Student: The target is 4-cresol dehydrogenase from Comamonas thiooxydans, possibly just one domain of it.

Its sequence is: MLAAASMFATLLPSSNAQTIDRGRQFYQSVCARCHEAGVGPELRGRGLSEATVSTIARYGGNAMPAFRHSDIDDATLRQLAEFISKSAAPAKK

The starting 63-residue minibinder is: SGAALRRAFFKAFARDIRNAGRDAPELLRRLDRIIERIDGSEALAARYYRELLPYINRFYGNQ

Modelled complex:
Amino acid sequence: MLAAASMFATLLPSSNAQTIDRGRQFYQSVCARCHEAGVGPELRGRGLSEATVSTIARYGGNAMPAFRHSDIDDATLRQLAEFISKSAAPAKK
Amino acid sequence: SGAALRRAFFKAFARDIRNAGRDAPELLRRLDRIIERIDGSEALAARYYRELLPYINRFYGNQ
């Protein structure tokens, strides 16, 4: 029931297919450059919670910079966190 | 809010520690107190995140 209350906030035009992919697009264009290249720890396939991904991305840690709202808005950050949380481990190159 | 997100994170962190089977009773007790005390305070949430950052980095960076 709590998730149902949030559904009405996403009824904007062209919101479904393209907004679902924003998390994946941000991951592939920004996060994967380090986290799938051996620079940072692997993120996908670990079962990380959405709160964990969102918090560490927003507030940073180690050598990883914090991603502020100008870098990623809250809606896209939520989709990024969902994507990482539910992803299988990346395939070998 | 940032306080709410970090409070939710600390709950998830405690849950992840328990699920990994880690024997960390002092850290878990500390997390329980932190979750109880933040109560919407951005300053406390920021302070506790900074204080726990070595443990956060070790747990998530080494798995």

What is the site like?

Tutor: It centres on the target's helical T52, T55, I56 and Y59, flanked by loops carrying R46, L48 and G60 to M64. The binder meets it with L5, R6 and F9 in helix 1, and Y49, L53, I56, N57 and Y60 in helix 3. All structures and binding changes here are computed, not measured.

Student: Is binding gained or reduced with Q63→W?

Tutor: Gained, the prediction says. Glutamine at the binder's tail makes no steady contact, whereas tryptophan lies against the target's H35, P41, L43, I56 and M64. Its broad ring probably suits this largely nonpolar patch. This becomes the baseline.

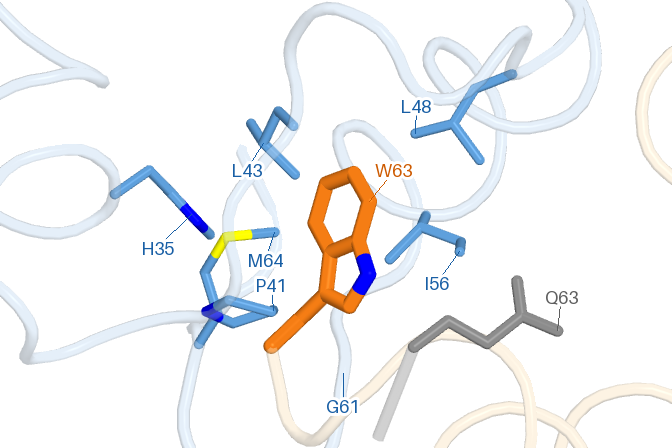
Q63→W near target H35, P41, L43, I56 and M64, with the old side chain gray, the new orange and target residues blue. These views use one predicted model apiece and draw its polar contacts as dashes; some don't hold up in repeat predictions, and the text doesn't count them.

Student: Up, down or flat with R6→L, R22→D and E42→R?

Tutor: Predicted up. In helix 1, leucine takes over arginine's packing against target Y59, which R42 in helix 3 now grazes. Loop position 22 stays off the interface. A nonpolar neighbour may suit the tyrosine ring, but credit can't be divided. All three join W63 in the baseline.

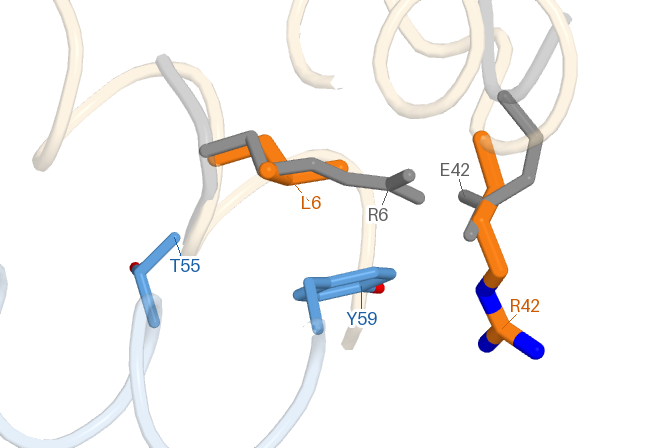
R6→L and E42→R near target T55 and Y59.

Student: What do A8→M, R50→V and N57→T mean for binding?

Tutor: Greatly reduced binding is predicted, with no reliable pose. In the baseline, A8 brushes target A51, R50 has no steady partner, and N57 packs and hydrogen-bonds with target N62. Shorter threonine might miss that bond, or methionine might crowd the edge.

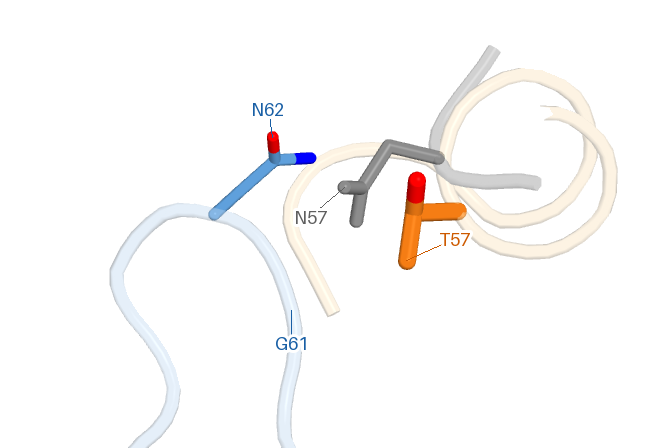
N57→T near target G61 and N62.

Student: Would F9→I bind more weakly than the baseline, or more strongly?

Tutor: Far more weakly, in the prediction. Isoleucine keeps phenylalanine's contacts with target T52 and T55 and adds target I56, and L5 gains a backbone hydrogen bond to target T55. But binder I56 and Y60 lose target I56, and W63 loses target H35. The flat ring seems to seat the whole interface better.

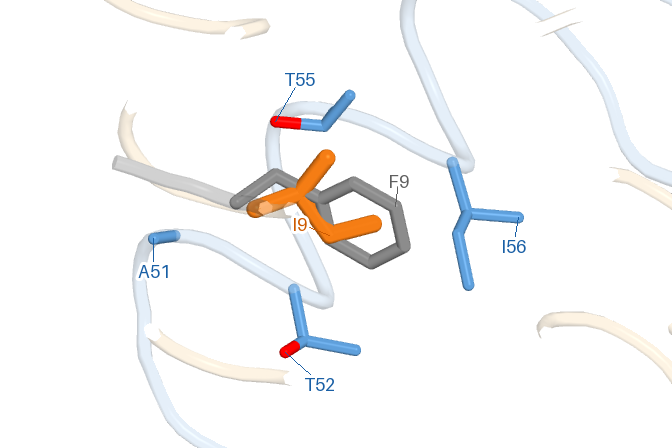
F9→I near target T52, T55 and I56.

Student: With F9→Y, Y49→F and N62→F, would the binder hold more firmly?

Tutor: No, much less firmly by prediction, and its placement is uncertain. F9 acquires a hydroxyl in a packed spot, Y49 loses the one that presumably bonds to target G60's backbone, and the tail loses the amide suited to bonding with target N62. Any could contribute.

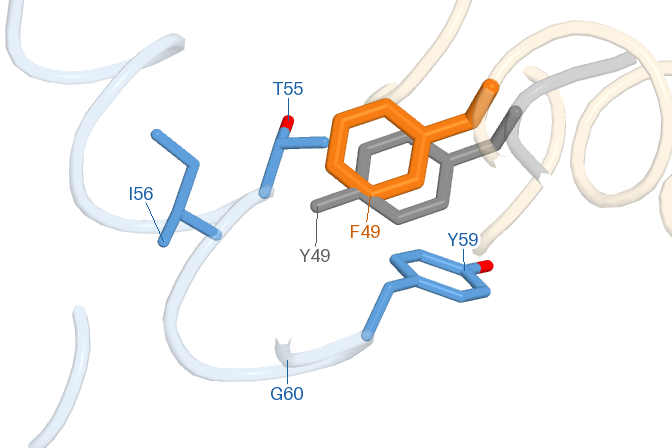
Y49→F near target T55, I56, Y59 and G60.

Student: Would L6→Q, R50→N and F59→V beat the baseline?

Tutor: Probably not; they're predicted even. Glutamine only skims target Y59, position 50 stays unengaged, and valine grazes target R46 as phenylalanine does. Binder Y49 picks up target I56, while binder I56 and N57 lose packing. Leucine at 6 appears replaceable.

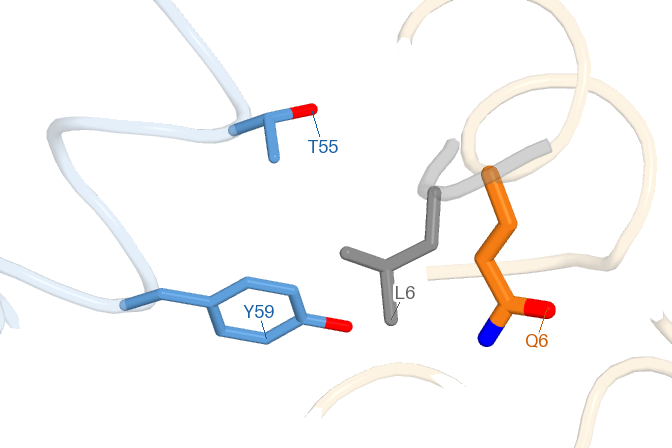
L6→Q near target T55 and Y59.

Student: Do G2→P, L6→D and A12→S gain or reduce binding?

Tutor: They sharply reduce predicted binding, although D6 hydrogen-bonds to target Y59 and S12 to target S49. Proline drops glycine's light touch on target Y59, and L5 and N57 lose packing on target S54 and N62, respectively. The new bonds may not repay the cost of stripping water from polar groups.

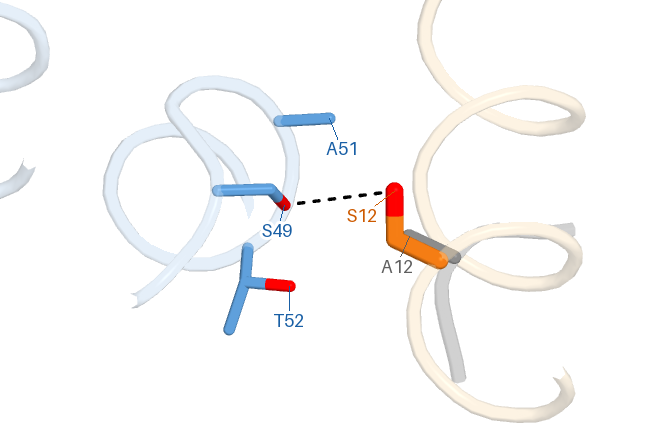
A12→S near target S49, A51 and T52.

Student: Up, down or flat for L6→G, F9→L and I56→M?

Tutor: Far down in the prediction, with no dependable pose. These alter the binder's packing against target Y59, T52, T55 and I56 at once. Glycine can also loosen a helix, and leucine lacks the ring, but no cause is isolated.

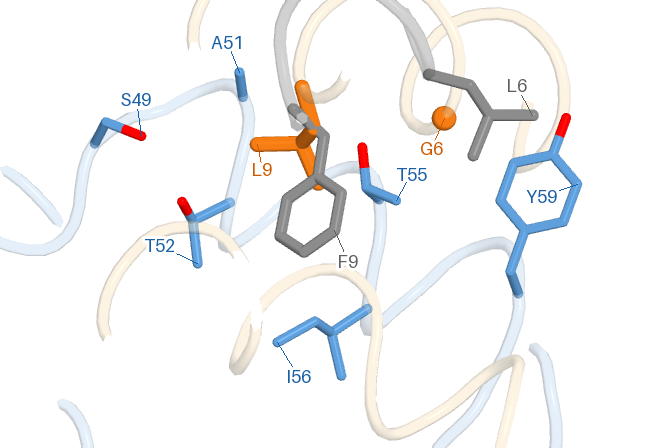
F9→L and L6→G, overlaid on the baseline pose, near target T52, T55, I56 and Y59.

Student: What is the consequence of R30→E?

Tutor: Essentially unaltered predicted binding. Neither residue at this helix 2 position engages the target, which likely explains why reversing the charge matters little.

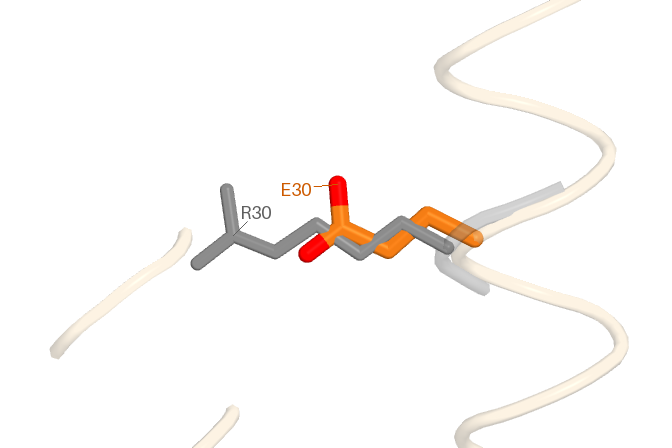
R30→E, with no target residue close enough to draw.

Student: Is A24→Q weaker or stronger?

Tutor: Probably neither; they're modelled as roughly equal. Alanine in this binder loop has no steady target contact, and longer glutamine finds none.

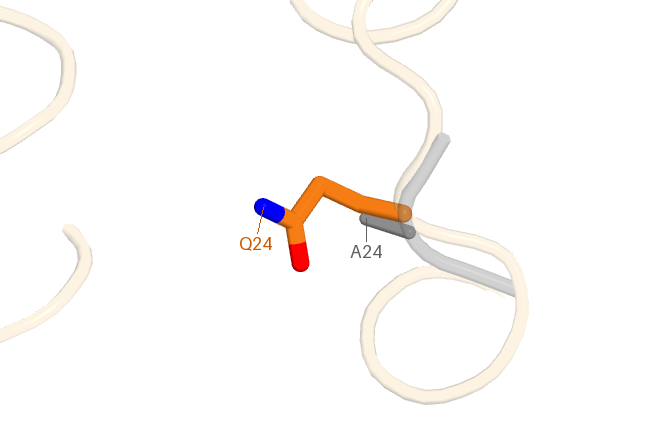
A24→Q, with no target residue nearby.

Student: Would K11→E give a firmer hold?

Tutor: No, the expected hold is about the same. Although helix 1 meets the target, neither lysine nor glutamate here makes lasting contact.

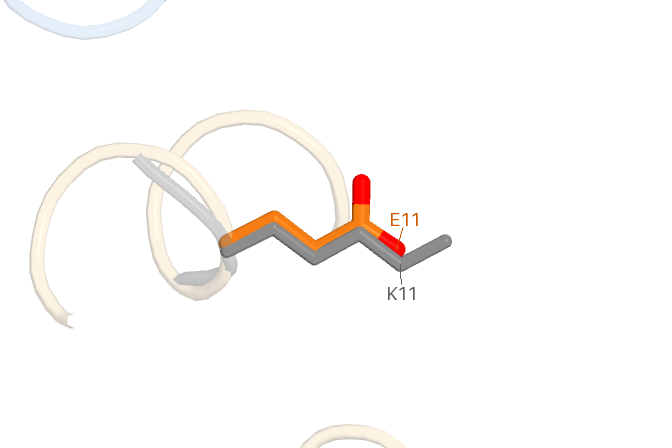
K11→E, with no target residue in range.

Student: Would a design with L6→A, N57→D and Y60→K outdo the baseline?

Tutor: It's predicted to fall far short. Y60 packs against target L48, T52 and I56 and has a backbone hydrogen bond with target R46; lysine keeps none of this. A6 just grazes target Y59, and D57 keeps only the hydrogen bond to target N62. The pose shifts, pulling W63 off target H35 and P41. Losing Y60's ring is a plausible, unisolated cause.

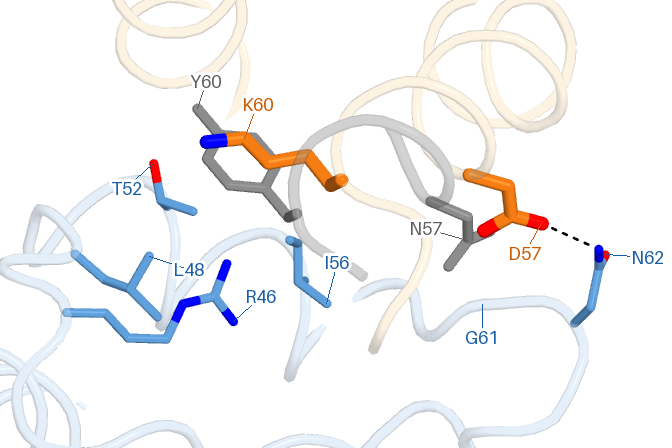
Y60→K and N57→D near target R46, L48, T52, I56 and N62.

Student: Is binding gained or reduced with A12→T?

Tutor: Neither, as modelled. Alanine in helix 1 brushes target S49 and T52, and threonine adds only a faint touch on target A51. This rim apparently has room for a slightly larger residue.

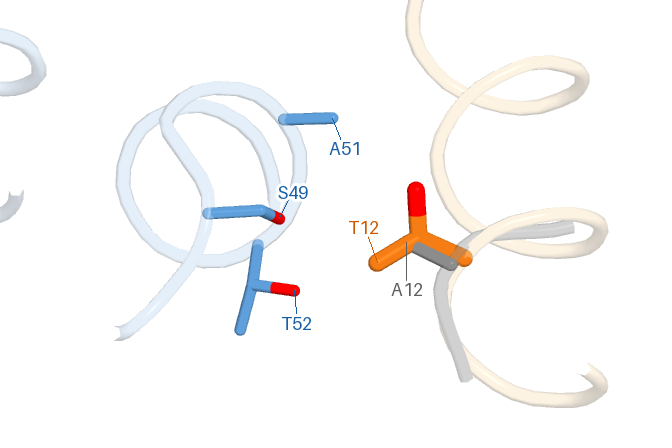
A12→T near target S49, A51 and T52.

Student: Up, down or flat with R50→V alone?

Tutor: Predicted flat. Neither side chain steadily contacts the target, though W63 loses a backbone hydrogen bond with target M64. That points to A8→M, N57→T or the combination as the earlier trouble.

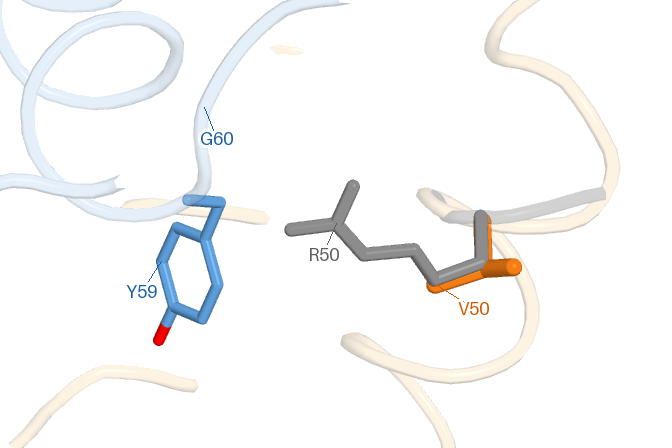
R50→V near target Y59 and G60.

Student: How would you sum up Y49→W?

Tutor: Much weaker predicted binding. Tryptophan retains tyrosine's packing on target T55 and Y59 and the bond to target G60's backbone, and also reaches target I56. Yet binder I56 and Y60 lose that same residue, and N57 stops packing on target N62. The larger ring may wedge helix 3 away, despite new contacts from binder G2 and L5.

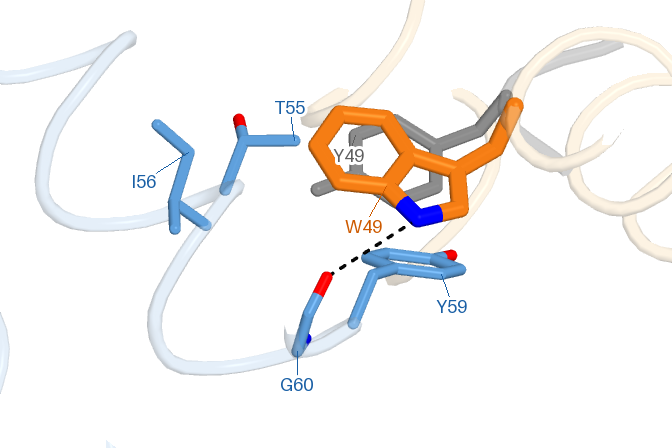
Y49→W near target T55, I56, Y59 and G60.

Student: Weaker or stronger with L5→E, F59→Y and N62→P?

Tutor: Weaker, the prediction suggests. Leucine packs against target A51 and S54, while glutamate merely skims target S54 and T55. Proline gives up the hydrogen bond to target N62 for a graze of target P41. Position 59 still brushes target R46, so the other two substitutions look likelier causes.

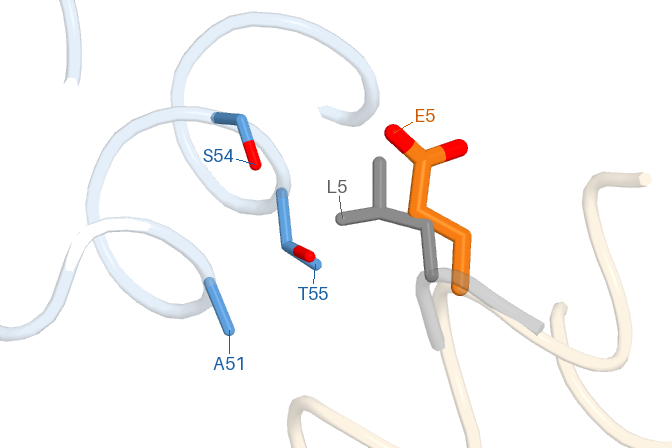
L5→E near target A51, S54 and T55.

Student: Would L6→M, F9→Q and Y60→R tighten the hold?

Tutor: No, the predicted hold is far looser, and no pose is trustworthy. Methionine keeps position 6 nonpolar, but both aromatic residues flanking target T52 give way to flexible, polar ones, which probably cover that surface poorly.

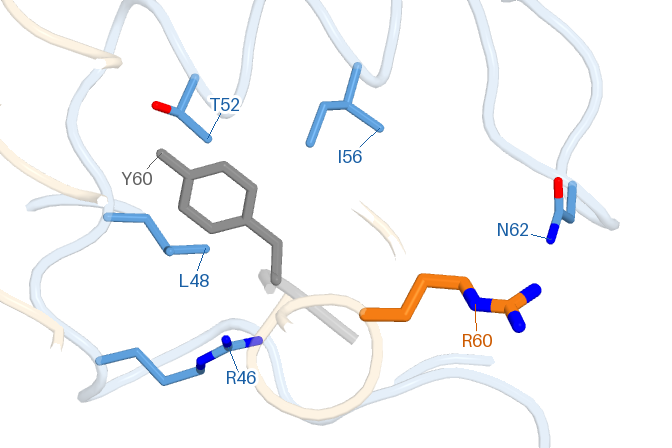
Y60→R, overlaid on the baseline pose, near target R46, L48, T52 and I56.

Student: Would I56→V beat the baseline?

Tutor: Probably not; the prediction is a tie. Valine in helix 3 still packs against the target's own I56, so isoleucine's extra carbon seems dispensable.

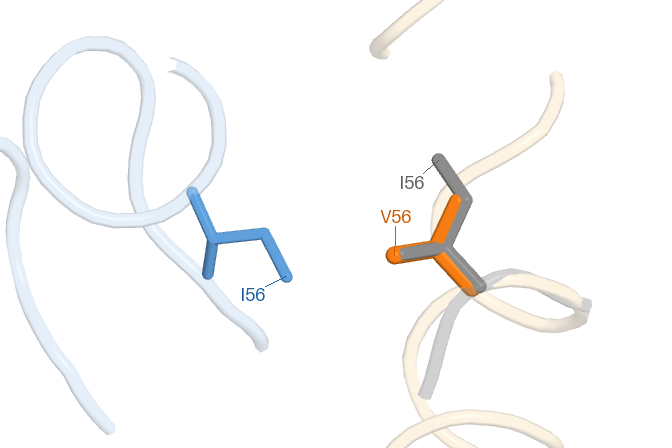
I56→V beside target I56.

Student: Is binding gained or reduced with L6→G, D16→R and G61→N?

Tutor: Greatly reduced in the prediction, and the binder can't be placed reliably. Glycine removes the side chain lying on target Y59. In the baseline, D16 grazes target T52 and G61 grazes target P41, so larger replacements might crowd those edges. The cause remains open.

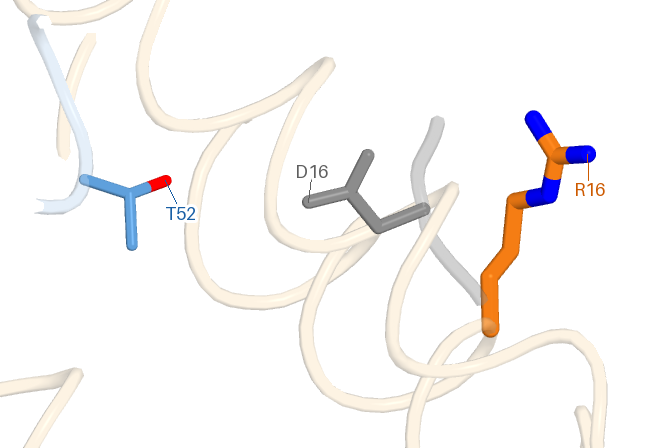
D16→R, overlaid on the baseline pose, near target T52.

Student: Which design is best overall?

Tutor: The one carrying Q63→W, R6→L, R22→D and E42→R. It has a confidently modelled interface and is predicted to bind far better than the start.

Its sequence is: SGAALLRAFFKAFARDIRNAGDDAPELLRRLDRIIERIDGSRALAARYYRELLPYINRFYGNW

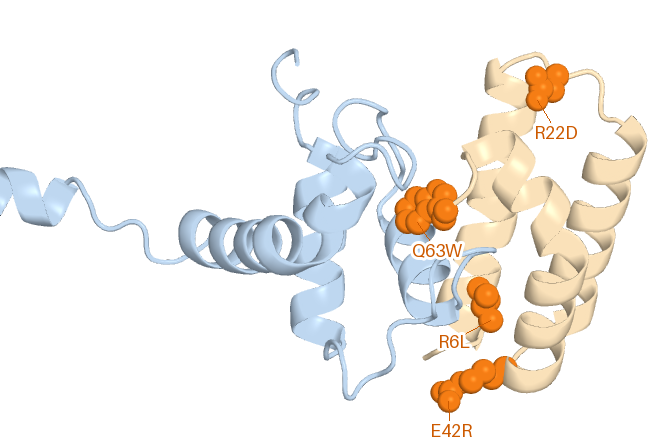
The final complex, with the target pale blue, the binder pale orange and side chains differing from the start as orange spheres.

Student: So what does this target want from a binder?

Tutor: The predictions favor well-fitted aromatics: F9 on target T52 and T55, Y49 on target T55 and Y59 with its bond to G60, Y60 on target L48, T52 and I56, and W63 across the target's H35, P41, L43, I56 and M64. Single substitutions support F9, Y49 and W63; Y60's case rests on combinations.

Around these, the best design has leucines at 5, 6 and 53, isoleucine at 56, where valine also serves, and asparagines at 57 and 62 hydrogen-bonding to target N62. Binder positions 11, 24, 30 and 50 tolerate the changes tried.

The predictions disfavor replacing F9's ring or enlarging Y49 and, less certainly, putting charge at 5 or 60, or glycine or aspartate at 6. A new contact seems of little use if it unseats the existing packing around the target's I56.